# Mutations in a minibinder designed against SecB

The binder covers an exposed strand edge, several helices and the proline-rich tail of its target, the preprotein translocase subunit SecB from Ignavibacteria.

Target sequence: MNKETKKPKISPEDYKKILQGLELISISLKESKTFINVDITPPTELSIQIKDEASYKIKEEGIVFVFQKYNIDARKPQSKTRFIQLEVTFLVKVYSKEIFTEDFFDVYKNISLHLNTWPYLREFVNQITSRMNVPPLTLPFYKTP

Starting binder: MNKLKYEAGDYKVTLYTDRDLKKPIEFLMEVLGMTTQEVKNLFEESFGHSISGEDDLFSALEELDKYVRSQ

Structure prediction before any mutation:
């Protein structure tokens, strides 16, 4: 049951079984908010903070709606004045052959969910900043530090 | 909070995130007991080559494997 510093509630066998039984139906934009501060000269050095959170809802037998939210705050380095603020929520619809549990989701959200939605975030940010008429902002590939 | 500095297009960026791929890999291997190959298969099955960081993933797996063995 108990490893020293880390204690997942789901076994590796159960995690793999549930994951193998998932089928992606779609990833779509559920909602977004965008803001650009037009009172400053667009900076070429940026400090960007990204925060994320996720939740899910069982809609009916086998159908799960997963919500991945990103908050992006771009500002000049060492400044409280924000340049660009983006909030975006992606809806990931999946079919789950196995019972989709909270214990599974606690692992899934930190691994597969983030990896699946990061490319969508990269595209969103690039397109939105282009539409804001500033040099398009490209987020990096999802990498280890 | 993870910190990454990079340049892309006309920007020099310092990126701060709460996410870091190394932690999920450490969880899969150290806590769930998955082998390096099992983690690789899981990511490849889930993403194929949709993440261009495949080399970075394998490098992180190799670093984590070395860390675990040195404990």
């Amino acid at each position: 049951m108990n490893k020293e510093t880390k204690k997942p509630k789901i076994s590796p066998e159960d995690y793999k079984k549930i994951l193998q039984g998932l089928e992606l139906i779609s990833i779509s934009l559920k909602e977004s908010k965008t803001f650009i501060n037009v009172d400053i000269t667009p900076p070429t050095e940026l400090s960007i903070q990204i925060k994320d959170e996720a939740s899910y809802k069982i809609k009916e037998e086998g159908i799960v709606f997963v919500f991945q939210k990103y908050n992006i705050d771009a500002r000049k380095p060492q400044s409280k004045t924000r340049f660009i603020q983006l909030e975006v929520t992606f809806l990931v619809k999946v079919y789950s052959k196995e019972i989709f549990t909270e214990d599974f989701f606690d692992v899934y959200k930190n691994i597969s969910l983030h990896l699946n939605t990061w490319p969508y975030l990269r595209e969103f940010v690039n397109q939105i900043t282009s539409r804001m008429n500033v040099p398009p902002l490209t987020l990096p590939f999802y990498k280890t530090p | 909070m993870n910190k990454l500095k990079y340049e892309a297009g006309d920007y020099k960026v310092t990126l701060y995130t709460d996410r870091d791929l190394k932690k999920p890999i450490e969880f899969l291997m150290e806590v769930l007991g998955m082998t390096t190959q099992e983690v690789k298969n899981l990511f490849e099955e889930s993403f194929g080559h949709s993440i261009s960081g495949e080399d970075d993933l394998f490098s992180a797996l190799e670093e984590l494997d070395k860390y675990v063995r040195s404990q």

All structures and outcomes here come from computation, and none has been measured. Each mutant is compared with the parent, the best design so far, and is discarded unless stated otherwise. Residues belong to the binder unless marked as the target's.

## Mutant 1

Tyr6 to Ile, in the first strand, weakens predicted binding. The tyrosine hydrogen-bonds to the backbone of target Thr138 and rests against target Pro140. Isoleucine has neither hydroxyl nor ring, which may explain why the mutant cannot be placed reliably.

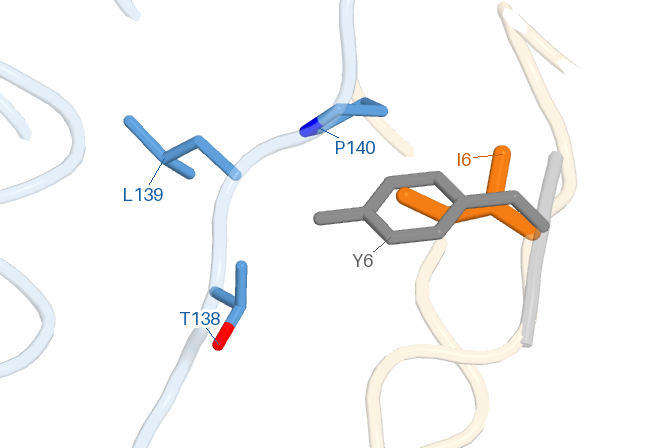
Tyr6 to Ile, old side chain gray and new orange, with target Thr138, Leu139 and Pro140 in blue. The close-ups each come from a single predicted structure, whose polar contacts are dashed; a bond that most other predictions lack is treated as absent in the text.

## Mutant 2

With Pro24 to Asp, in the first helix, predicted affinity rises. Aspartate keeps proline's contact with target Ile111 and adds a hydrogen bond to target Tyr142, the likely source of the gain. This mutant becomes the parent.

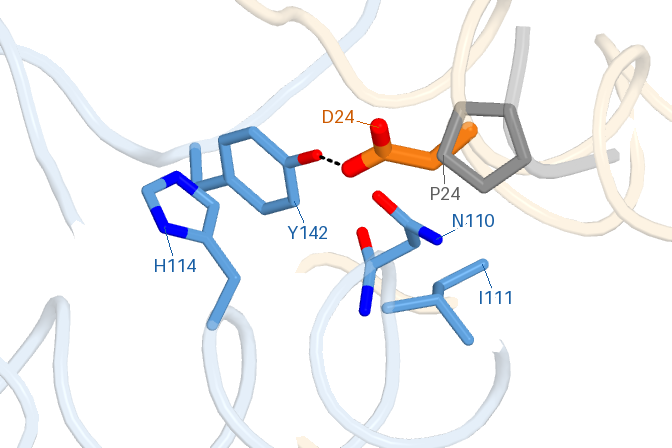
Pro24 to Asp with target Asn110, Ile111, His114 and Tyr142.

## Mutant 3

Tyr11 to Asn with Asp20 to Glu is expected to reduce affinity greatly. No reliable complex emerges. Loop residue Asp20 touches target Pro145, whereas Tyr11, in the second strand, lies against target Thr44, Leu46, Pro135 and Leu137 and hydrogen-bonds to the Pro135 backbone. Losing that ring is the likelier cause.

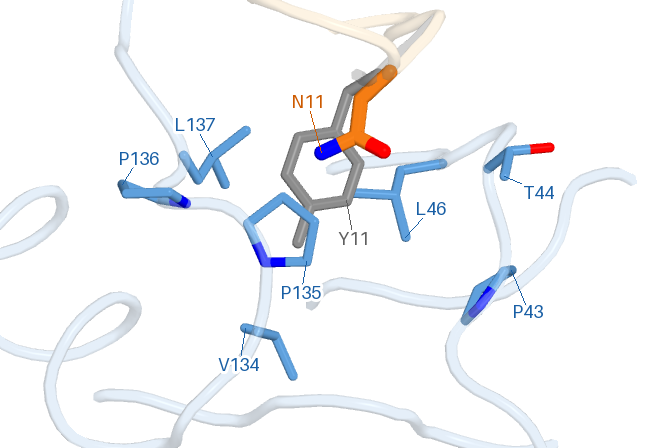
Tyr11 to Asn with target Thr44, Leu46, Pro135 and Leu137.

## Mutant 4

Asp24 to Glu with Ala60 to Glu leaves predicted affinity about the same. The longer Glu24 only grazes the target, losing the hydrogen bond to target Tyr142, and Glu60 in the third helix makes no lasting contact. The contacts do not explain why this costs so little.

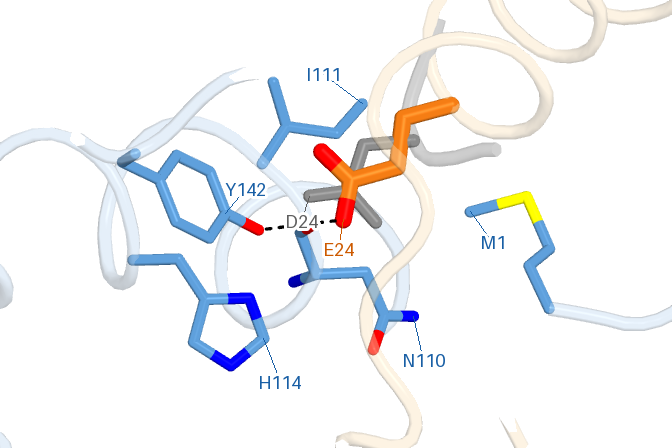
Asp24 to Glu with target Asn110, Ile111, His114 and Tyr142.

## Mutant 5

Predicted binding barely changes with Lys12 to Gln and Phe47 to Tyr. Gln12 loses contact with target Glu45 but retains the backbone hydrogen bonds to target Thr44 and Leu46, which need no particular side chain. In the second helix, Tyr47 only brushes target Leu115, where phenylalanine sat closely.

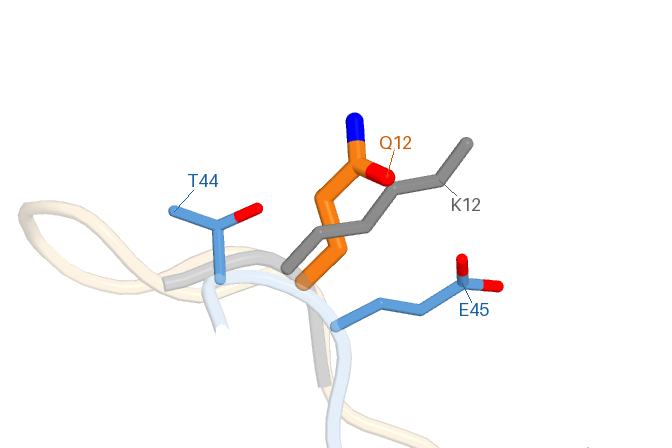
Lys12 to Gln with target Thr44 and Glu45.

## Mutant 6

Asp20 to Tyr with Leu32 to Ile has little effect on predicted affinity. The binder shifts: position 20 trades target Pro145 for target Glu4, and position 32, in the first helix, leaves target Tyr15. New contacts from Phe27 to target Pro12 and Tyr15 may compensate.

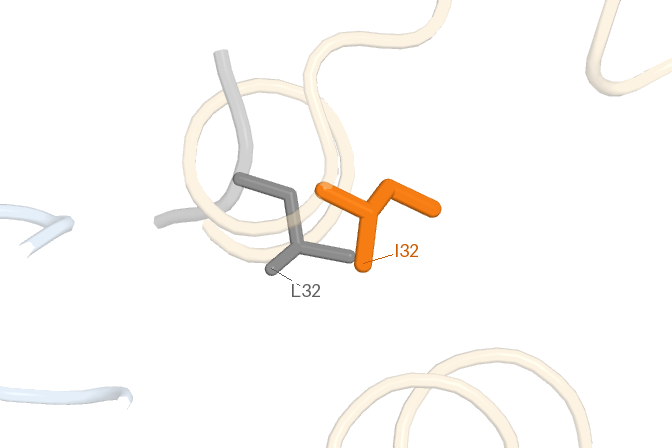
Leu32 to Ile, with the old binder laid onto the new pose and no target residue close enough to draw.

## Mutant 7

Leu21 to Gln with Phe47 to Ile is predicted to bind about as tightly as the parent. Gln21, in the first helix, retains target Tyr142 and Lys143 but loses Thr144, while Ile47 withdraws from target Leu115. Neither lost contact appears essential in this parent.

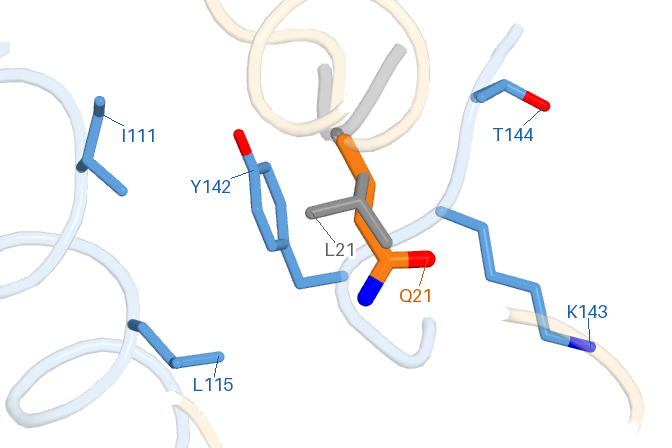
Leu21 to Gln with target Tyr142, Lys143 and Thr144.

## Mutant 8

Predicted affinity falls with Leu15 to His and Asp24 to Glu. Leu15, in the second strand, sits against target Ile48, Ile50 and Pro140. Histidine loses the proline, and Tyr6 loses its hydrogen bond. Glu24 again gives up its bond to target Tyr142, but that was tolerated in mutant 4, so suspicion falls on the polar histidine in a hydrophobic site.

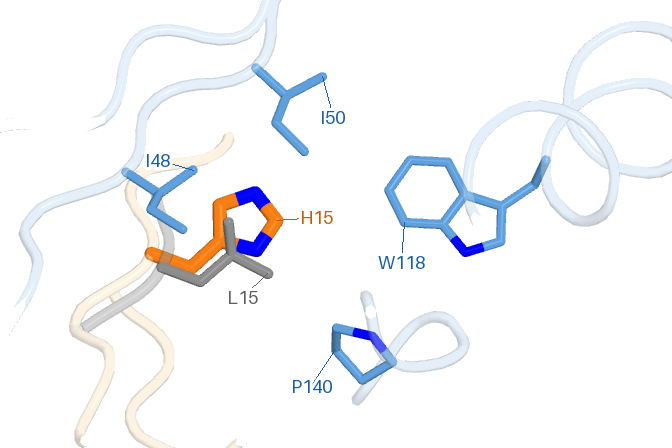
Leu15 to His with target Ile48, Ile50, Trp118 and Pro140.

## Mutant 9

Thr17 to Ser with Arg19 to Leu is expected to enhance affinity. Position 17 skims target Ile50 before and after. In the following loop, arginine's salt bridge to target Asp52 and hydrogen bonds to target Asn110 give way to leucine contacts with target His114, Trp118 and Tyr142. This aromatic pocket plausibly prefers a nonpolar occupant, although the mutations are not separated. Both pass into the new parent.

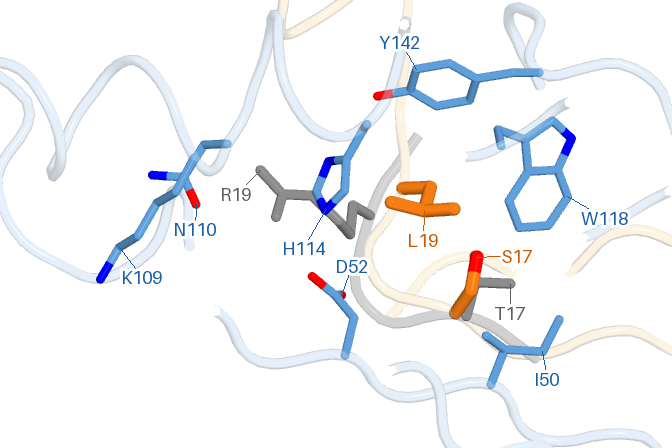
Arg19 to Leu and Thr17 to Ser with target Ile50, Asp52, Asn110, His114, Trp118 and Tyr142.

## Mutant 10

Asp20 to Glu with Leu28 to His is predicted to bind more weakly. Position 20 remains marginal to the interface. His28, in the first helix, still meets target Ile111, but Phe27 loses that residue as Phe43 gains it. A polar ring may suit this aliphatic partner less well than leucine.

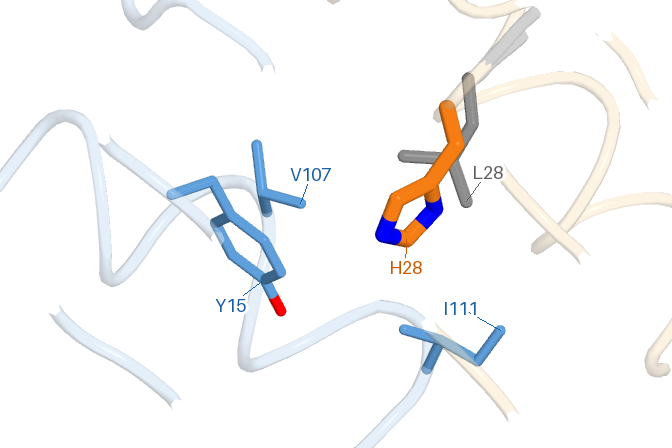
Leu28 to His, with the old binder laid onto the new pose, and target Tyr15, Val107 and Ile111.

## Mutant 11

Predicted binding is weaker with Leu32 to Val and Phe43 to Val. Val32 keeps target Tyr15 and adds Pro12, but Val43, in the second helix, no longer reaches target Leu115. The loss of hydrophobic bulk there may be responsible.

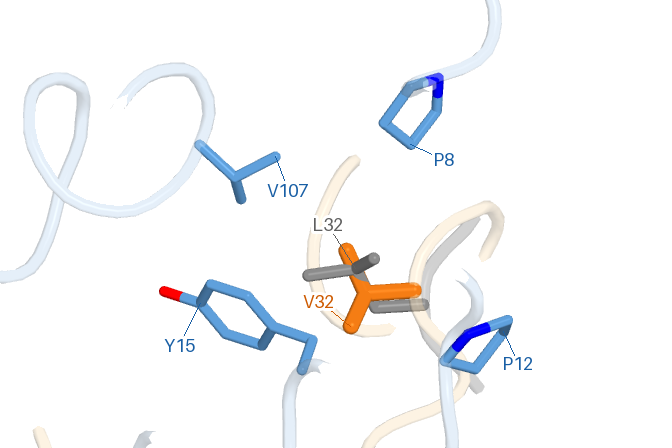
Leu32 to Val with target Pro8, Pro12, Tyr15 and Val107.

## Mutant 12

With Thr14 to Tyr and Leu19 to Asp, predicted affinity falls sharply. The mutant has no dependable placement. Thr14 pairs through its backbone with target Leu46 and Ile48, which tyrosine could in principle also do. Aspartate seems more disruptive, as it would put a negative charge in the aromatic pocket near target Asp52.

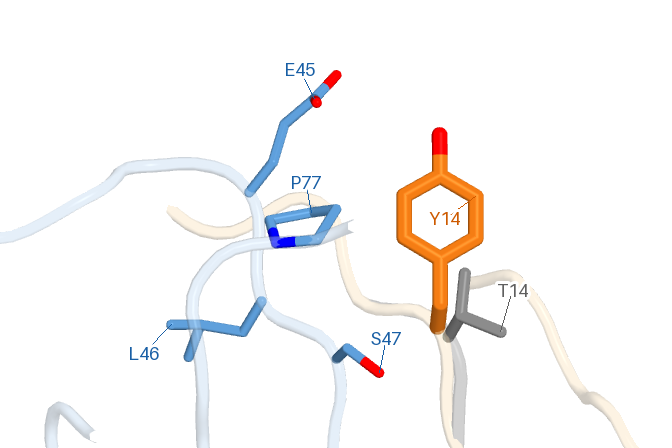
Thr14 to Tyr with target Glu45, Leu46, Ser47 and Pro77.

## Mutant 13

Leu19 to Phe with Ser50 to Ala makes predicted binding much stronger. Phenylalanine keeps leucine's three partners and also reaches target Ile50, Asp52 and Tyr70. Loop residue Ala50 settles against target Pro119 and Tyr120, where serine had no stable contact, and His49 and Asp55 gain target Leu24 and Phe141, respectively. Either mutation could contribute, and both enter the new parent.

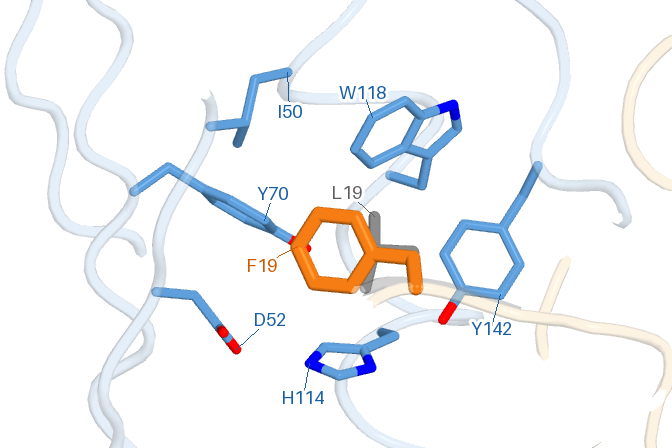
Leu19 to Phe with target Ile50, Asp52, Tyr70, His114, Trp118 and Tyr142.

## Mutant 14

Met1 to Tyr is predicted to bind far more weakly. The terminal methionine lies against target Gln49, whereas tyrosine finds no steady partner. The binder shifts, gaining some contacts but separating Leu4 from target Pro145 and Phe27 from target Ile111. The flexible methionine may help maintain the parent's position.

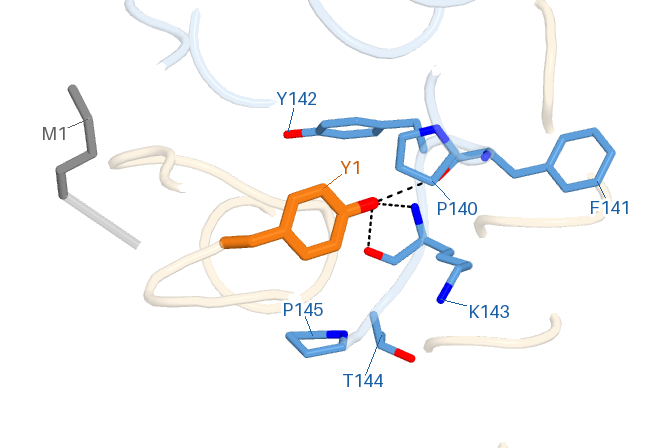
Met1 to Tyr, with the old binder laid onto the new pose, and target Pro140 through Pro145.

## Mutant 15

Predicted affinity drops steeply with Phe27 to Tyr and Leu32 to Ile. Of phenylalanine's partners, target Pro8, Val107 and Ile111, tyrosine keeps only Val107. Ile32 gains target Pro8 but loses a backbone hydrogen bond to target Lys16. Since mutant 6 tolerated Ile32, the added hydroxyl on a nonpolar patch is the likelier cause.

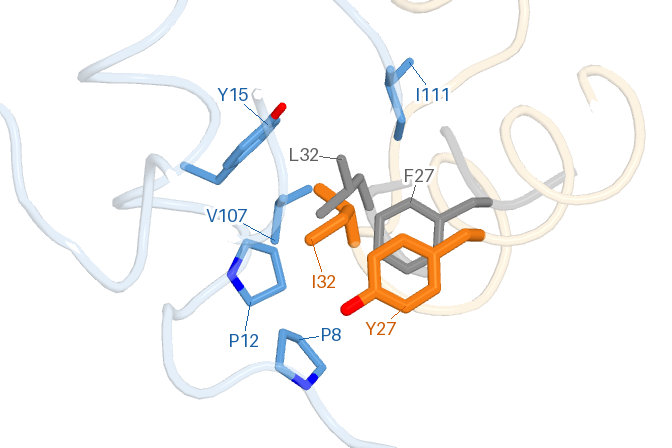
Leu32 to Ile and Phe27 to Tyr with target Pro8, Pro12, Tyr15, Val107 and Ile111.

## Mutant 16

Asn2 to Phe with Glu63 to Arg is expected to reduce affinity substantially. Position 2 still touches target Pro145, but the charge reversal in the third helix removes a hydrogen bond to target Thr144. His49 also loses target Leu24, and Ala50 loses both its partners, so the damage may extend beyond the mutated sites.

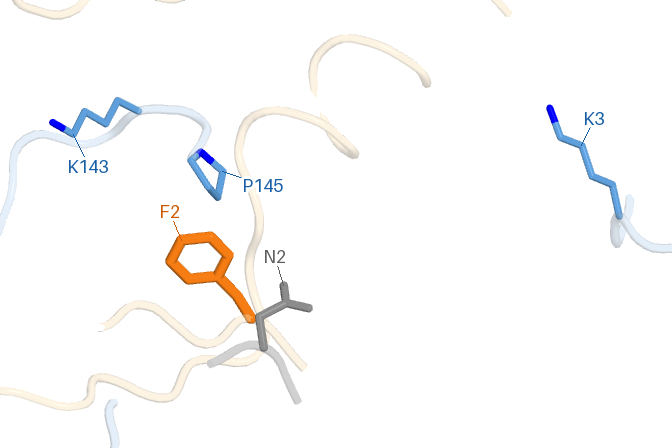
Asn2 to Phe with target Lys3, Lys143 and Pro145.

## Mutant 17

Phe19 to Leu with Leu32 to Ile leaves predicted binding essentially unchanged. Leu19 gives up target Ile50, Asp52 and Tyr70 but holds the three aromatic partners. Ile32 contacts target Tyr15 and Lys16, and His49 gains a backbone hydrogen bond to target Tyr120. Leucine thus appears sufficient, suggesting that Ala50 supplied much of the gain in mutant 13.

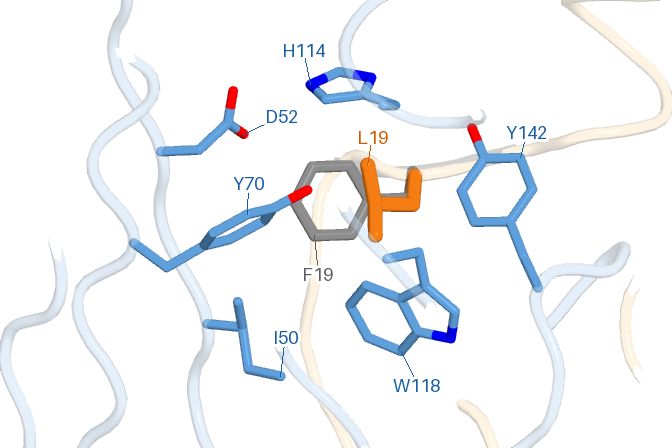
Phe19 to Leu with target Ile50, Asp52, Tyr70, His114, Trp118 and Tyr142.

## Mutant 18

Predicted binding is much weaker with Lys22 to Leu and Asp55 to Glu. These residues, in the first and third helices, keep their respective partners, target Thr144 and Phe141, so their own contacts offer no explanation. Elsewhere, Phe47 loses target Leu115 and Pro119, and Asp56 also leaves that proline.

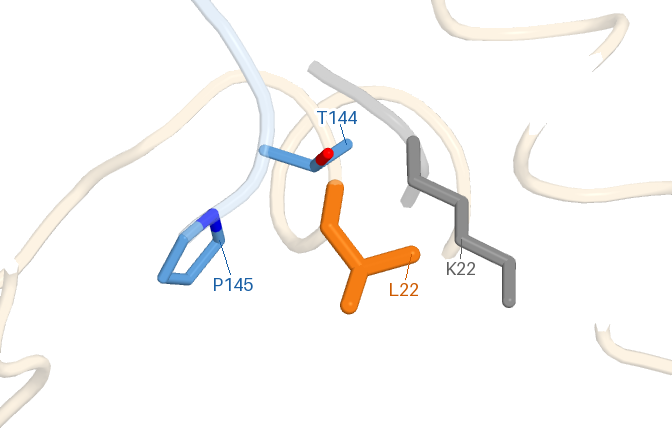
Lys22 to Leu with target Thr144 and Pro145.

## Mutant 19

Lys23 to Ser with Ala50 to Ile greatly lowers predicted affinity. Lys23, in the first helix, had only a glancing contact with target Lys3, and serine has no steady one. Position 50 leaves target Pro119 and Tyr120 for target Leu19 as the binder shifts. Branched isoleucine is probably too large for the space alanine occupies.

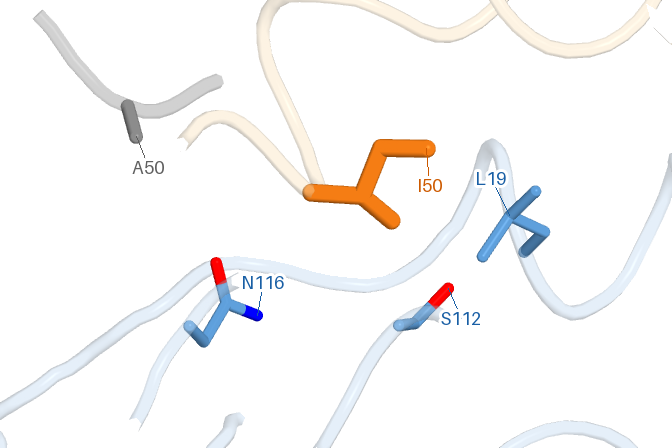
Ala50 to Ile, with the old binder laid onto the new pose, and target Leu19, Ser112 and Asn116.

## The best design and what the target favors

Mutant 13 is the best design overall, carrying Thr17 to Ser, Arg19 to Phe, Pro24 to Asp and Ser50 to Ala. It is predicted, with a confidently modelled interface, to bind far more tightly than the starting binder.

Final binder: MNKLKYEAGDYKVTLYSDFDLKKDIEFLMEVLGMTTQEVKNLFEESFGHAISGEDDLFSALEELDKYVRSQ

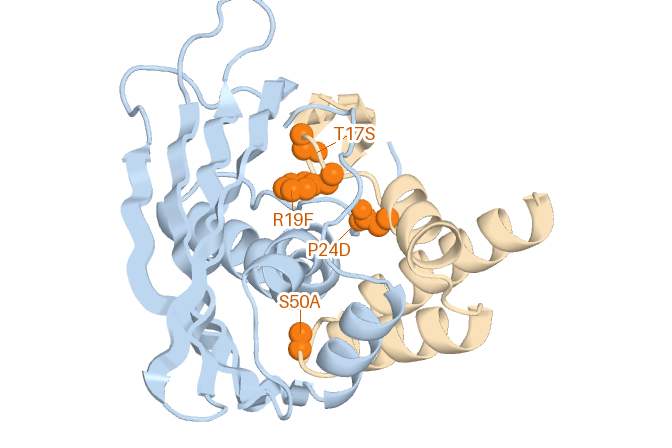
The final complex, with the target pale blue, the binder pale orange and side chains that differ from the start as orange spheres.

The predictions favor a binder whose residues 12, 14 and 16 pair through their backbones with the target's strand edge, supported by Tyr6, Tyr11 and a hydrophobic Leu15. They favor leucine or phenylalanine at 19, against target His114, Trp118 and Tyr142, and aspartate over proline at 24. Nonpolar Phe27, Leu28 and Phe43 appear to suit the target's helices, and a small alanine at 50 suits target Pro119 and Tyr120. Met1 and Glu63 seem worth retaining, while positions 12, 21 and 47 accept the substitutions tried.

The predictions disfavor isoleucine at 6 and tyrosine at 1. With less certainty, because these mutations came in pairs, they also argue against charge at 19, added polarity at 15, 27 or 28, smaller side chains at 11 or 43, and bulk at 50.